Scientist: Let's start with Phe42, an aromatic side chain on a loop of the target, beside the strand that runs from Arg58 to Ala63. The target is a peptidase inhibitor from Micromonospora, and the binder is a 67-residue miniprotein. Here are both sequences.
Target: MIVRRSLAVGALSAAALVAAAGGSGAAAASSAVRAADSSCGFVRTLCVWDQEAYQGNRFTAQAVNPTTGTCVDLAAHGWGNGRVKSARNTANQPARLYANQNCTGASYTIMPSGSYSSITFVSQSVYVY
Starting binder: MEELIKELNKKQVTKVEDIEKLIKEYMKKYKRLSAVKRKLKNGKYIFEIEEVIDGKSDYFVLVVDKN

Co-folded model of the target and the binder:
Amino acid sequence: MIVRRSLAVGALSAAALVAAAGGSGAAAASSAVRAADSSCGFVRTLCVWDQEAYQGNRFTAQAVNPTTGTCVDLAAHGWGNGRVKSARNTANQPARLYANQNCTGASYTIMPSGSYSSITFVSQSVYVY
Amino acid sequence: MEELIKELNKKQVTKVEDIEKLIKEYMKKYKRLSAVKRKLKNGKYIFEIEEVIDGKSDYFVLVVDKN
């Protein structure tokens, strides 16, 4: 991704820019990711975050077969034990967090098209479509 | 990451081999992408795709029926 705003001043900024040289790649990367960290820009997908309000690291899950759904073992991916603190579901089917790693036990439903900025349910797995 | 997933969804790629081929293609273009294919006990495959940008992990899991 190209950073369009980076070349305002040519003299000192261009030639002597240690920050510009070091920043050109970083600036491009930061611009490219502006919405991805807190958004769920995928169709039929569950995005969860390890901080409230869709912040922090993002774990995203999709079942490729649209009709069958699947269980994802969050704990096996290091996302168990209540690491999920917020979620967005872009599917037209609910996603369900489960207390056990095999999508059994107590559950917490993430409604279709829903956004949940604070989740306190302690999950070990999630069923997604 | 976003471009890869959008292409998978748009082309409705559902076969394990085709998904793997597309992921490998994207890893050549995007050095920050990493991916692992694992076979689950129930016979399904899982693709674990990770990209780290600005110190934040973006982790995408695709679960695919066998063959």
């Amino acid at each position: 991704m190209i950073v369009r705003r980076s070349l305002a001043v040519g003299a000192l900024s261009a030639a002597a820019l240690v920050a510009a040289a070091g920043g050109s790649g970083a600036a491009a990367a930061s611009s490219a990711v502006r919405a991805a960290d807190s958004s769920c820009g995928f169709v039929r997908t569950l995005c969860v975050w390890d901080q409230e309000a869709y912040q922090g690291n993002r774990f995203t899950a999709q079942a490729v077969n649209p009709t069958t759904g699947t269980c994802v073992d969050l704990a096996a991916h290091g996302w168990g034990n209540g690491r999920v603190k917020s979620a967005r579901n872009t599917a037209n089917q609910p996603a369900r967090l489960y207390a056990n790693q095999n999508c059994t036990g107590a559950s917490y439903t993430i409604m279709p098209s829903g956004s949940y900025s604070s989740i306190t349910f302690v999950s070990q797995s999630v069923y997604v479509y | 990451m976003e471009e890869l997933i959008k292409e998978l969804n748009k082309k409705q790629v559902t076969k394990v081999e085709d998904i793997e081929k597309l992921i490998k293609e994207y890893m050549k273009k995007y050095k920050r992408l990493s991916a692992v294919k694992r076979k689950l006990k129930n016979g399904k495959y899982i693709f674990e795709i990770e990209e780290v940008i600005d110190g934040k992990s973006d982790y995408f899991v695709l679960v695919v029926d066998k063959n």
What holds the two together at the outset?

Colleague: Mostly strand pairing. The binder's third strand, Ser57 to Val64, lies along the target's Arg58 to Val64 and trades backbone hydrogen bonds with it. From that strand, the binder's Phe60 reaches the target's Phe42, Thr45, Thr60 and Gln62, and its Asp58 forms a salt bridge with Arg58. Glu2 and Ile5, on the binder's first helix, cover Phe42 from another side, while Glu48 on strand 2 hydrogen-bonds to the target's His77. Bear in mind that a structure prediction model supplies every pose and every binding effect here; none of it is measured. The starting design is our first reference.

Scientist: The first round is F60Y/D65M, one substitution mid-strand and one in the loop after it. How does it fare?

Colleague: Predicted binding is far weaker, so the reference stays. Phe60 had its four target neighbors, and Asp65 hydrogen-bonded to the target's Asn65. With both changed, the model no longer places either residue reliably. Methionine can't replace the acid's hydrogen bond, which may contribute, but the pair doesn't show which substitution does the harm.

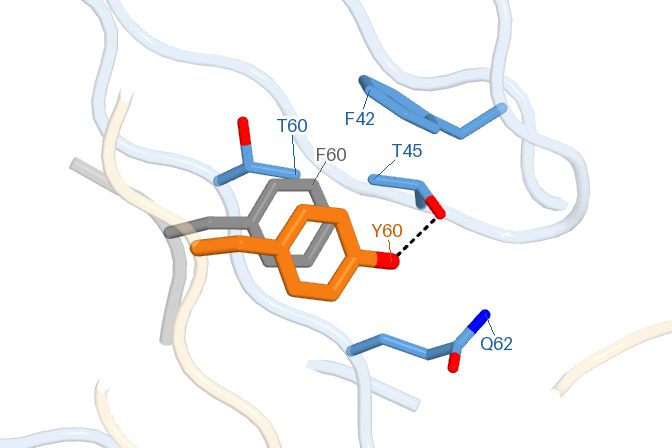
Close-up of F60Y, with the old side chain in gray, the new one in orange and the target's Phe42, Thr45, Thr60 and Gln62 in blue. Dashes in these pictures mark polar contacts in a single prediction; some don't hold up in repeat predictions, and the text doesn't count them.

Scientist: Position 60 comes up again in K56P/F60H, with proline near the start of the same strand. What now?

Colleague: This one is predicted to bind worse, and the reference is unchanged. His60 keeps only the target's Thr60, with a hydrogen bond, and loses Phe42, Thr45 and Gln62. Pro56 settles against Ala36 and Gly56, and the whole pose shifts. Histidine is smaller than phenylalanine, which probably explains part of the lost contact, though proline may share the blame.

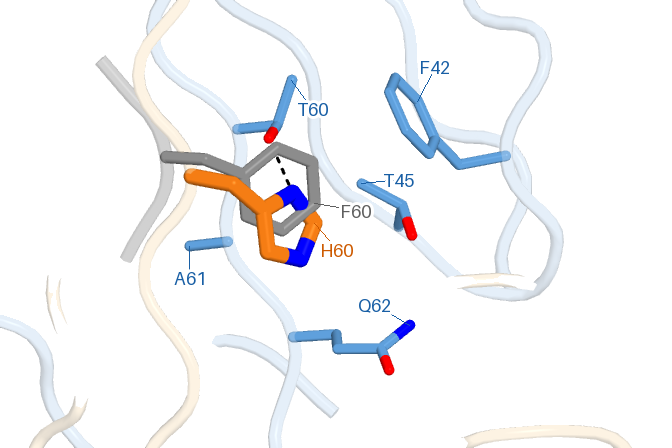
Close-up of F60H, with the target's Phe42, Thr45, Thr60, Ala61 and Gln62.

Scientist: Then a triple: E2K on the first helix, with V61K and V63I on strand 3.

Colleague: Computed binding goes down by a large margin; we keep the starting design. Glu2 had been resting on the target's Phe42, Val61 on Phe59 and Val63 on Thr70, the two valines also pairing through their backbones. None of the three replacements gets a dependable position. A likely factor is Lys61, which puts a charge where a greasy side chain had met an aromatic ring, but three changes at once leave that unproven.

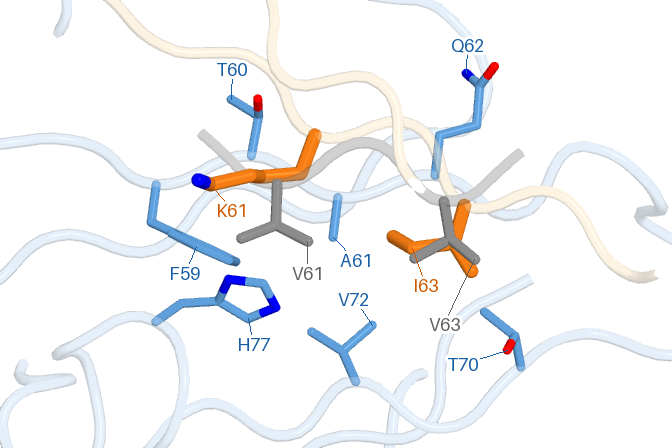
Close-up of V63I and V61K, with the target's Phe59, Thr60, Ala61, Gln62, Thr70, Val72 and His77.

Scientist: V61P/L62I also falls in the middle of that strand. Does the pairing survive?

Colleague: It doesn't appear to: predicted binding is much weaker, and the reference stands. Val61 had made backbone hydrogen bonds with the target's Thr60 and Gln62, and Leu62 had covered Gln62 and Val64. Afterward neither residue is placed with confidence. Proline has no backbone N–H to offer, so it is a plausible culprit in a paired strand. L62I isn't tested separately.

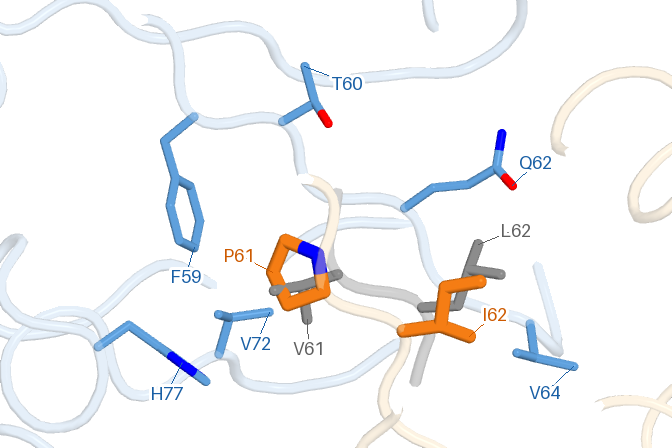
Close-up of V61P and L62I, with the target's Phe59, Thr60, Gln62, Val64, Val72 and His77.

Scientist: Next, N9Q/Y59I: one substitution on the first helix, one on strand 3.

Colleague: Predicted binding is stronger, and this design becomes the new reference. Asn9 had only touched the target's Val43; Gln9 hydrogen-bonds to that residue's backbone. Ile59 keeps the strand pairing with Arg58 and Thr60 and stays against Phe59, but gives up tyrosine's contacts with His77. Glutamine's extra length may help it reach that backbone. The pose also shifts and Asp65 loses its hydrogen bond, so the gain can't be assigned to either substitution.

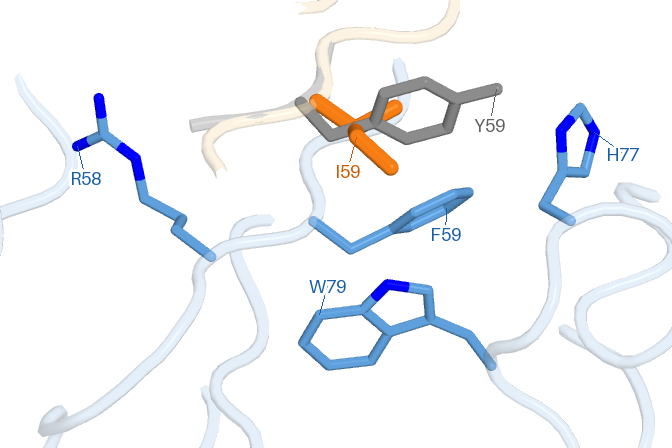
Close-up of Y59I, with the target's Arg58, Phe59, His77 and Trp79.

Scientist: From that reference, E48T/L62Y changes strand 2 and strand 3 together. Better or worse?

Colleague: It is predicted to bind worse, so N9Q/Y59I remains in place. Thr48 still touches the target's His77 but no longer hydrogen-bonds to it as Glu48 did. Tyr62 covers Gln62 and Val64 just as Leu62 had, while Ile19, on the binder's second helix, loses Val64. Dropping the acid that faced His77 is a reasonable suspect; the bulkier Tyr62 is another.

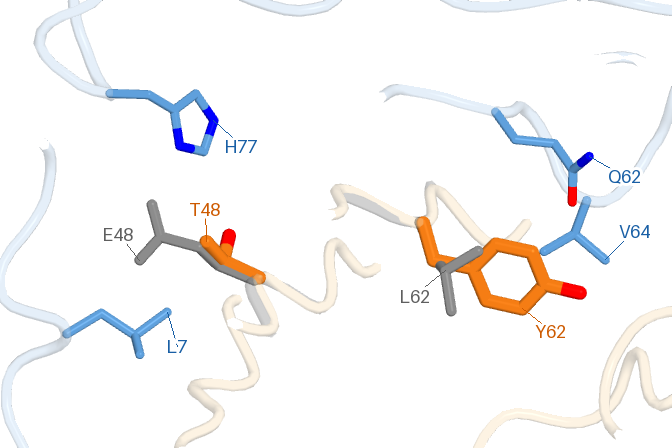
Close-up of L62Y and E48T, the old binder laid onto the new pose, with the target's Leu7, Gln62, Val64 and His77.

Scientist: Strand 2 again: I46E/E48V, which puts an acid at 46 and takes one away at 48.

Colleague: Computed binding goes up, and the double substitution is carried forward. Ile46 had made only slight contact with His77, whereas Glu48 hydrogen-bonded to it. Now Glu46 makes that hydrogen bond and Val48 merely grazes the ring. Asp65 also recovers its bond to the target's Asn65. The polar partner for histidine is kept, just moved, so the contacts don't fully say why 46 would be the better place for it.

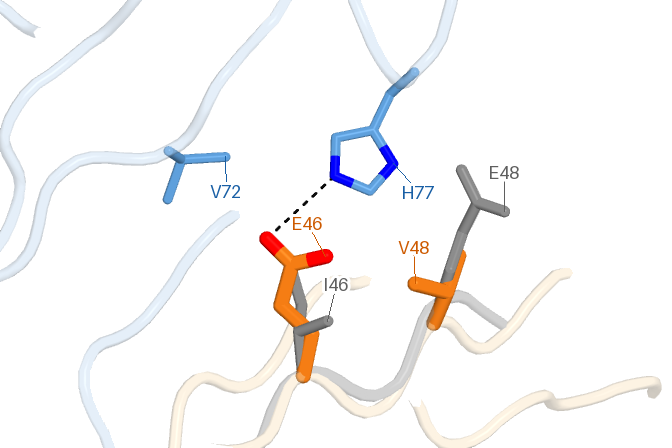
Close-up of I46E and E48V, with the target's Val72 and His77.

Scientist: What about two alanines, D54A in a loop and V63A on strand 3?

Colleague: Predicted binding is weaker, and the reference doesn't move. Ala63 retains both backbone hydrogen bonds, with Gln62 and Val64, and still meets the target's Thr70. Ala54 gains Ala35, but elsewhere Lys44 loses its hydrogen bond to the backbone of Gly69. Alanine offers less greasy surface than valine, which may cost something at 63, though D54A could matter as well.

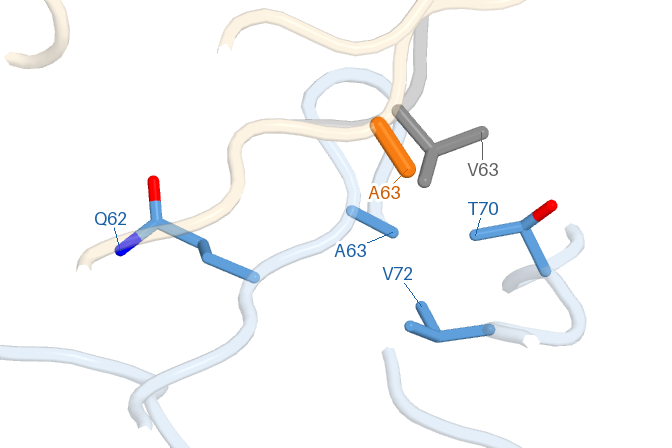
Close-up of V63A, with the target's Gln62, Ala63, Thr70 and Val72.

Scientist: Now three at once: E3D on the first helix, T14K in the loop after it, and S57T at the start of strand 3.

Colleague: This combination is predicted to bind better and becomes the reference. The contacts hardly explain it. Residue 3 has no steady target contact before or after. Lys14 lies against the target's Val64 as Thr14 did, and Thr57 repeats every contact of Ser57: backbone hydrogen bonds to Asn57 and Arg58, plus packing against Asn57. Which of the three helps is unknown.

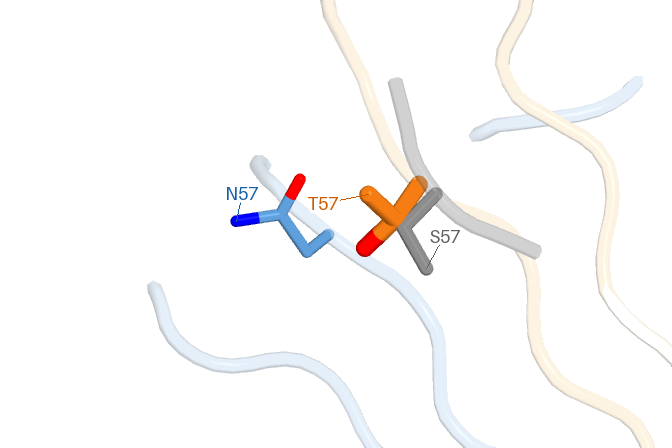
Close-up of S57T, with the target's Asn57.

Scientist: With Lys14 and Val61 in the reference, the next round is K14F/V61Q. Any change?

Colleague: A large one: predicted binding is far weaker, and the reference holds. Yet the contact picture looks healthy. Phe14 still covers Val64, and Gln61 keeps its backbone pairing and Phe59 while adding Val72. Asp65 even picks up contacts with Asn65. So the contacts don't account for the drop. One possibility is that a polar glutamine is poorly suited to such greasy neighbors, but K14F may be responsible instead.

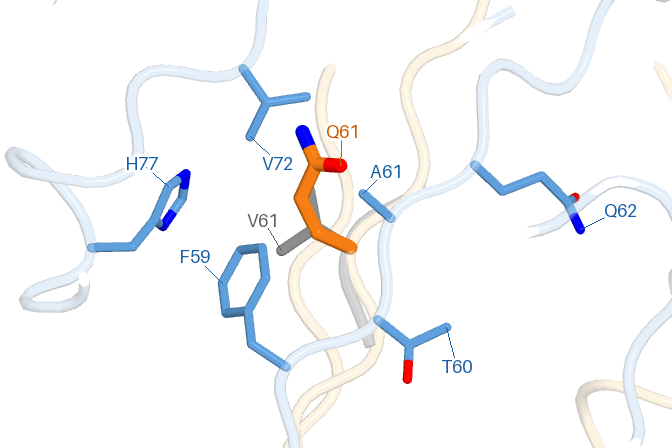
Close-up of V61Q, with the target's Phe59, Thr60, Ala61, Gln62, Val72 and His77.

Scientist: F60H returns, this time with K10S on the first helix and N42D in a loop.

Colleague: Computed binding goes down, leaving the reference as it was. Positions 10 and 42 have no steady target contact in either version, so attention falls on 60. His60 keeps Phe42 and Thr60, adding a hydrogen bond to the latter, but misses Thr45 and Gln62. As before, histidine's smaller size is a likely reason for the lost reach.

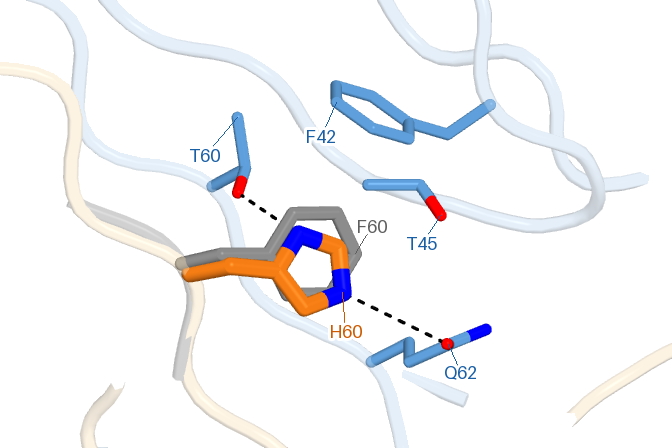
Close-up of F60H, with the target's Phe42, Thr45, Thr60 and Gln62.

Scientist: And K14T/E46I/V48E? That would restore the starting residues at all three positions.

Colleague: It is predicted to bind worse, and the reference survives. Glu48 takes back the hydrogen bond to His77, while Ile46 only brushes that residue. Thr14 stays on Val64. This agrees with the earlier strand 2 exchange: the acid seems to serve better at 46 than at 48, even though both can reach the histidine. K14T clouds the comparison a little.

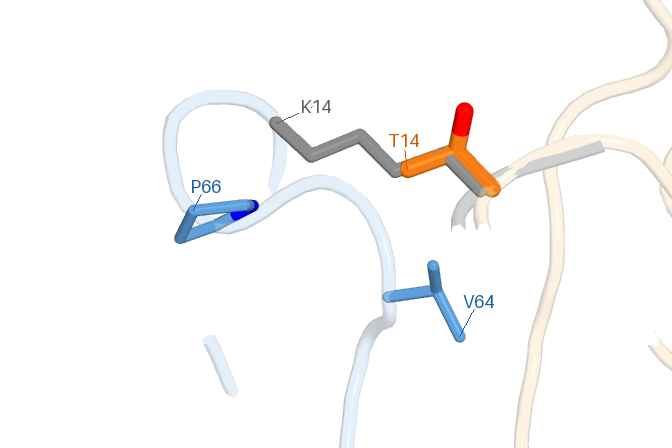
Close-up of K14T, with the target's Val64 and Pro66.

Scientist: Next is I53V/D58S, on strands 2 and 3. What does the model say?

Colleague: Predicted binding is weaker; the reference is retained. Residue 53 has no steady contact with the target either way. Asp58 had a salt bridge with the target's Arg58, and Ser58 manages only a hydrogen bond. Serine has no charge to set against arginine's, which probably matters here.

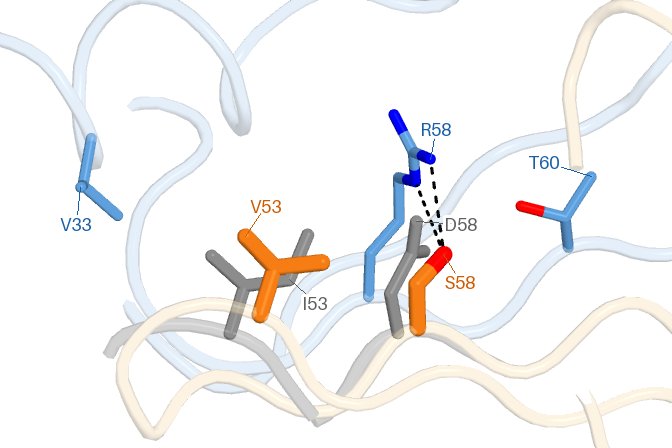
Close-up of D58S and I53V, with the target's Val33, Arg58 and Thr60.

Scientist: D58S appears again, now alongside D54N in the loop. Same question.

Colleague: Once more the design is predicted to bind worse, and the reference is kept. The salt bridge again gives way to a hydrogen bond, and residue 54 doesn't steadily touch the target in either form. Lys44 gains a hydrogen bond to Thr70, which evidently doesn't compensate. Two rounds with different partners share D58S and the same direction, so the case for the lost charge grows.

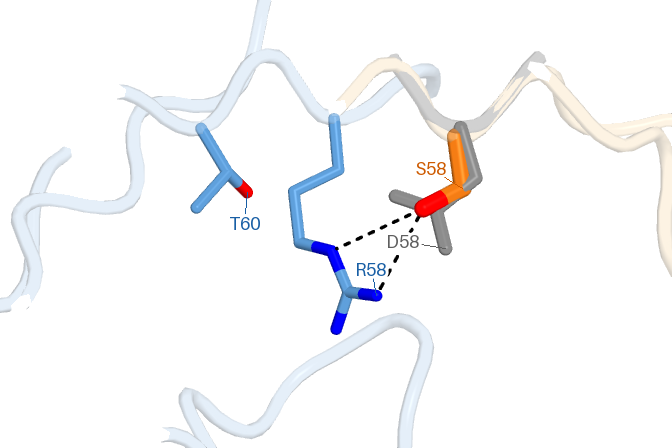
Close-up of D58S, with the target's Arg58 and Thr60.

Scientist: K14T/F60R puts a positive charge at the center of strand 3. Does the site accept it?

Colleague: Predicted binding is about the same, so nothing is carried forward. Arg60 gives up Phe42 but hydrogen-bonds to the target's Thr45, Thr60 and Gln62, and Thr14 still rests on Val64. Arginine is long and polar, so it can plausibly trade greasy contact for hydrogen bonds. Histidine had lost touch with Thr45 and Gln62; arginine keeps both.

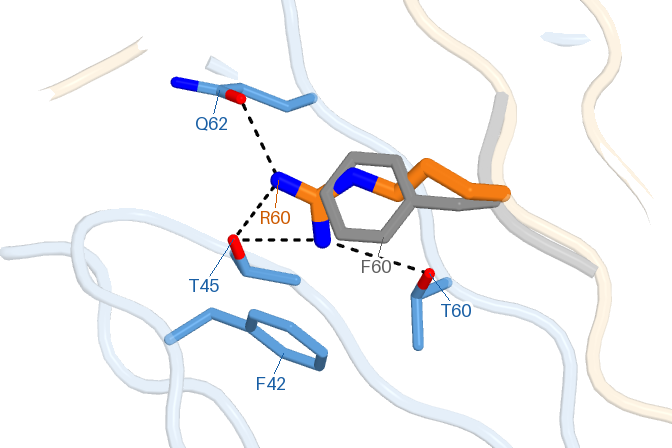
Close-up of F60R, with the target's Phe42, Thr45, Thr60 and Gln62.

Scientist: Another triple: E46Y on strand 2, with D58Q and I59G on strand 3.

Colleague: Predicted binding falls a long way, and the reference stays. Before, Glu46 bonded to His77, Asp58 paired with Arg58, and Ile59 covered Phe59 while its backbone joined the strand. Afterward, none of the three is reliably placed. The round removes two acids and one greasy side chain, any of which could matter, and it can't rank them.

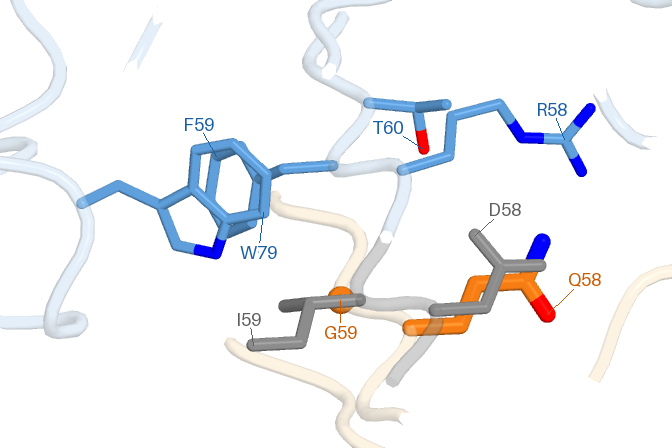
Close-up of I59G and D58Q, with the target's Arg58, Phe59, Thr60 and Trp79.

Scientist: Back to the first helix, with M1L/Q9L.

Colleague: It is predicted to bind far worse, so the reference is untouched. Gln9 had hydrogen-bonded to the backbone of Val43; Leu9 only skims Val43 and Gln62. Residue 1 goes from a slight touch on Phe42 to no steady contact. Leucine's side chain can't hydrogen-bond, which is the likeliest loss, though the size of the drop is more than these contacts explain.

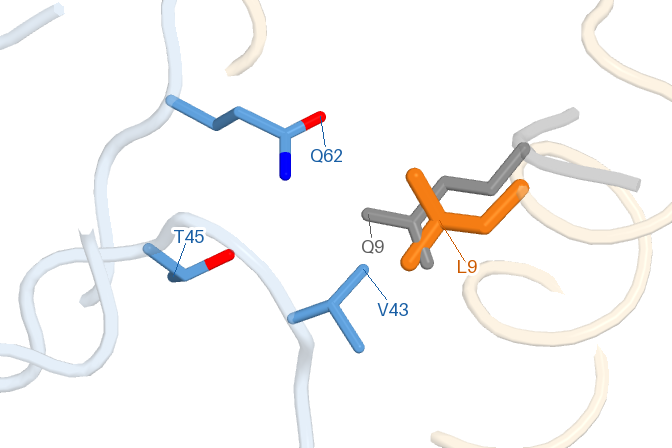
Close-up of Q9L, with the target's Val43, Thr45 and Gln62.

Scientist: F60Y again, this time with R38Y on strand 1. Does the new company matter?

Colleague: Computed binding is essentially level, and the reference remains. Tyr60 keeps all four of phenylalanine's neighbors: Phe42, Thr45, Thr60 and Gln62. Tyr38 loses only a marginal touch on Ala76 and His77. Tyrosine is close to phenylalanine in size and also aromatic, so it plausibly fills the same space. That casts more suspicion on D65M for the earlier collapse, although the rest of the design has changed since.

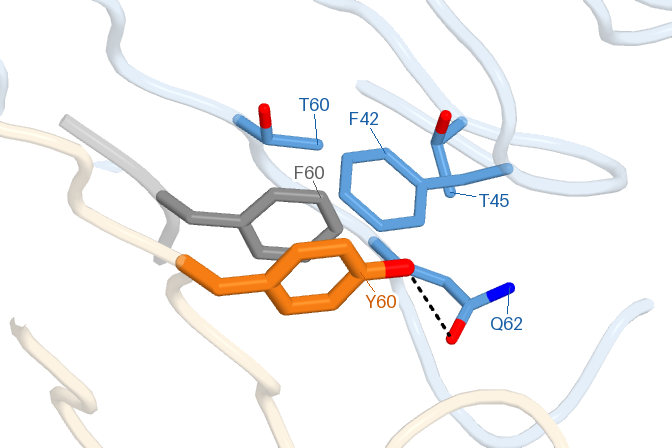
Close-up of F60Y, with the target's Phe42, Thr45, Thr60 and Gln62.

Scientist: Which design comes out best overall?

Colleague: The one set by E3D/T14K/S57T, on top of N9Q/Y59I and I46E/E48V. Its predicted binding is far stronger than the starting design's, and its modelled interface is confident. It also shows Glu2 in a salt bridge with the target's Arg58. Whether it binds in reality is unknown.
Best design: MEDLIKELQKKQVKKVEDIEKLIKEYMKKYKRLSAVKRKLKNGKYEFVIEEVIDGKTDIFVLVVDKN

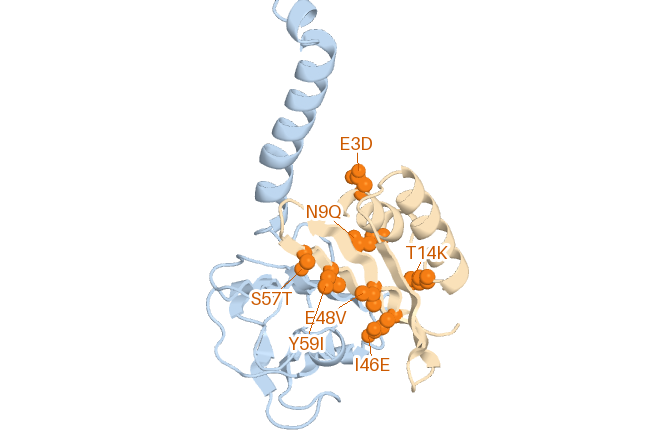
The whole final complex, target in pale blue and binder in pale orange, with the side chains that differ from the start shown as orange spheres.

Scientist: So what does this target want from a binder?

Colleague: The predictions favor a strand that pairs cleanly with the target's Arg58 to Val64. At 61, in its middle, keep valine: lysine, proline and glutamine all came with large losses, though always in company. Position 60 needs a side chain that holds both Thr45 and Gln62. Phenylalanine does, tyrosine and arginine can, and histidine falls short. Position 58 favors an acid facing Arg58, the best-supported charge preference here.

Around the edges, an acid at 46 suits His77 better than one at 48, and glutamine at 9 is favored for its bond to the backbone of Val43, with leucine a poor substitute. Isoleucine at 59 and valine at 63 look sensible against Phe59 and Thr70, on thinner evidence. Avoid proline within the paired strand, and be wary of replacing Asp65, which faces Asn65. The gain from the changes at 3, 14 and 57 remains shared and unexplained.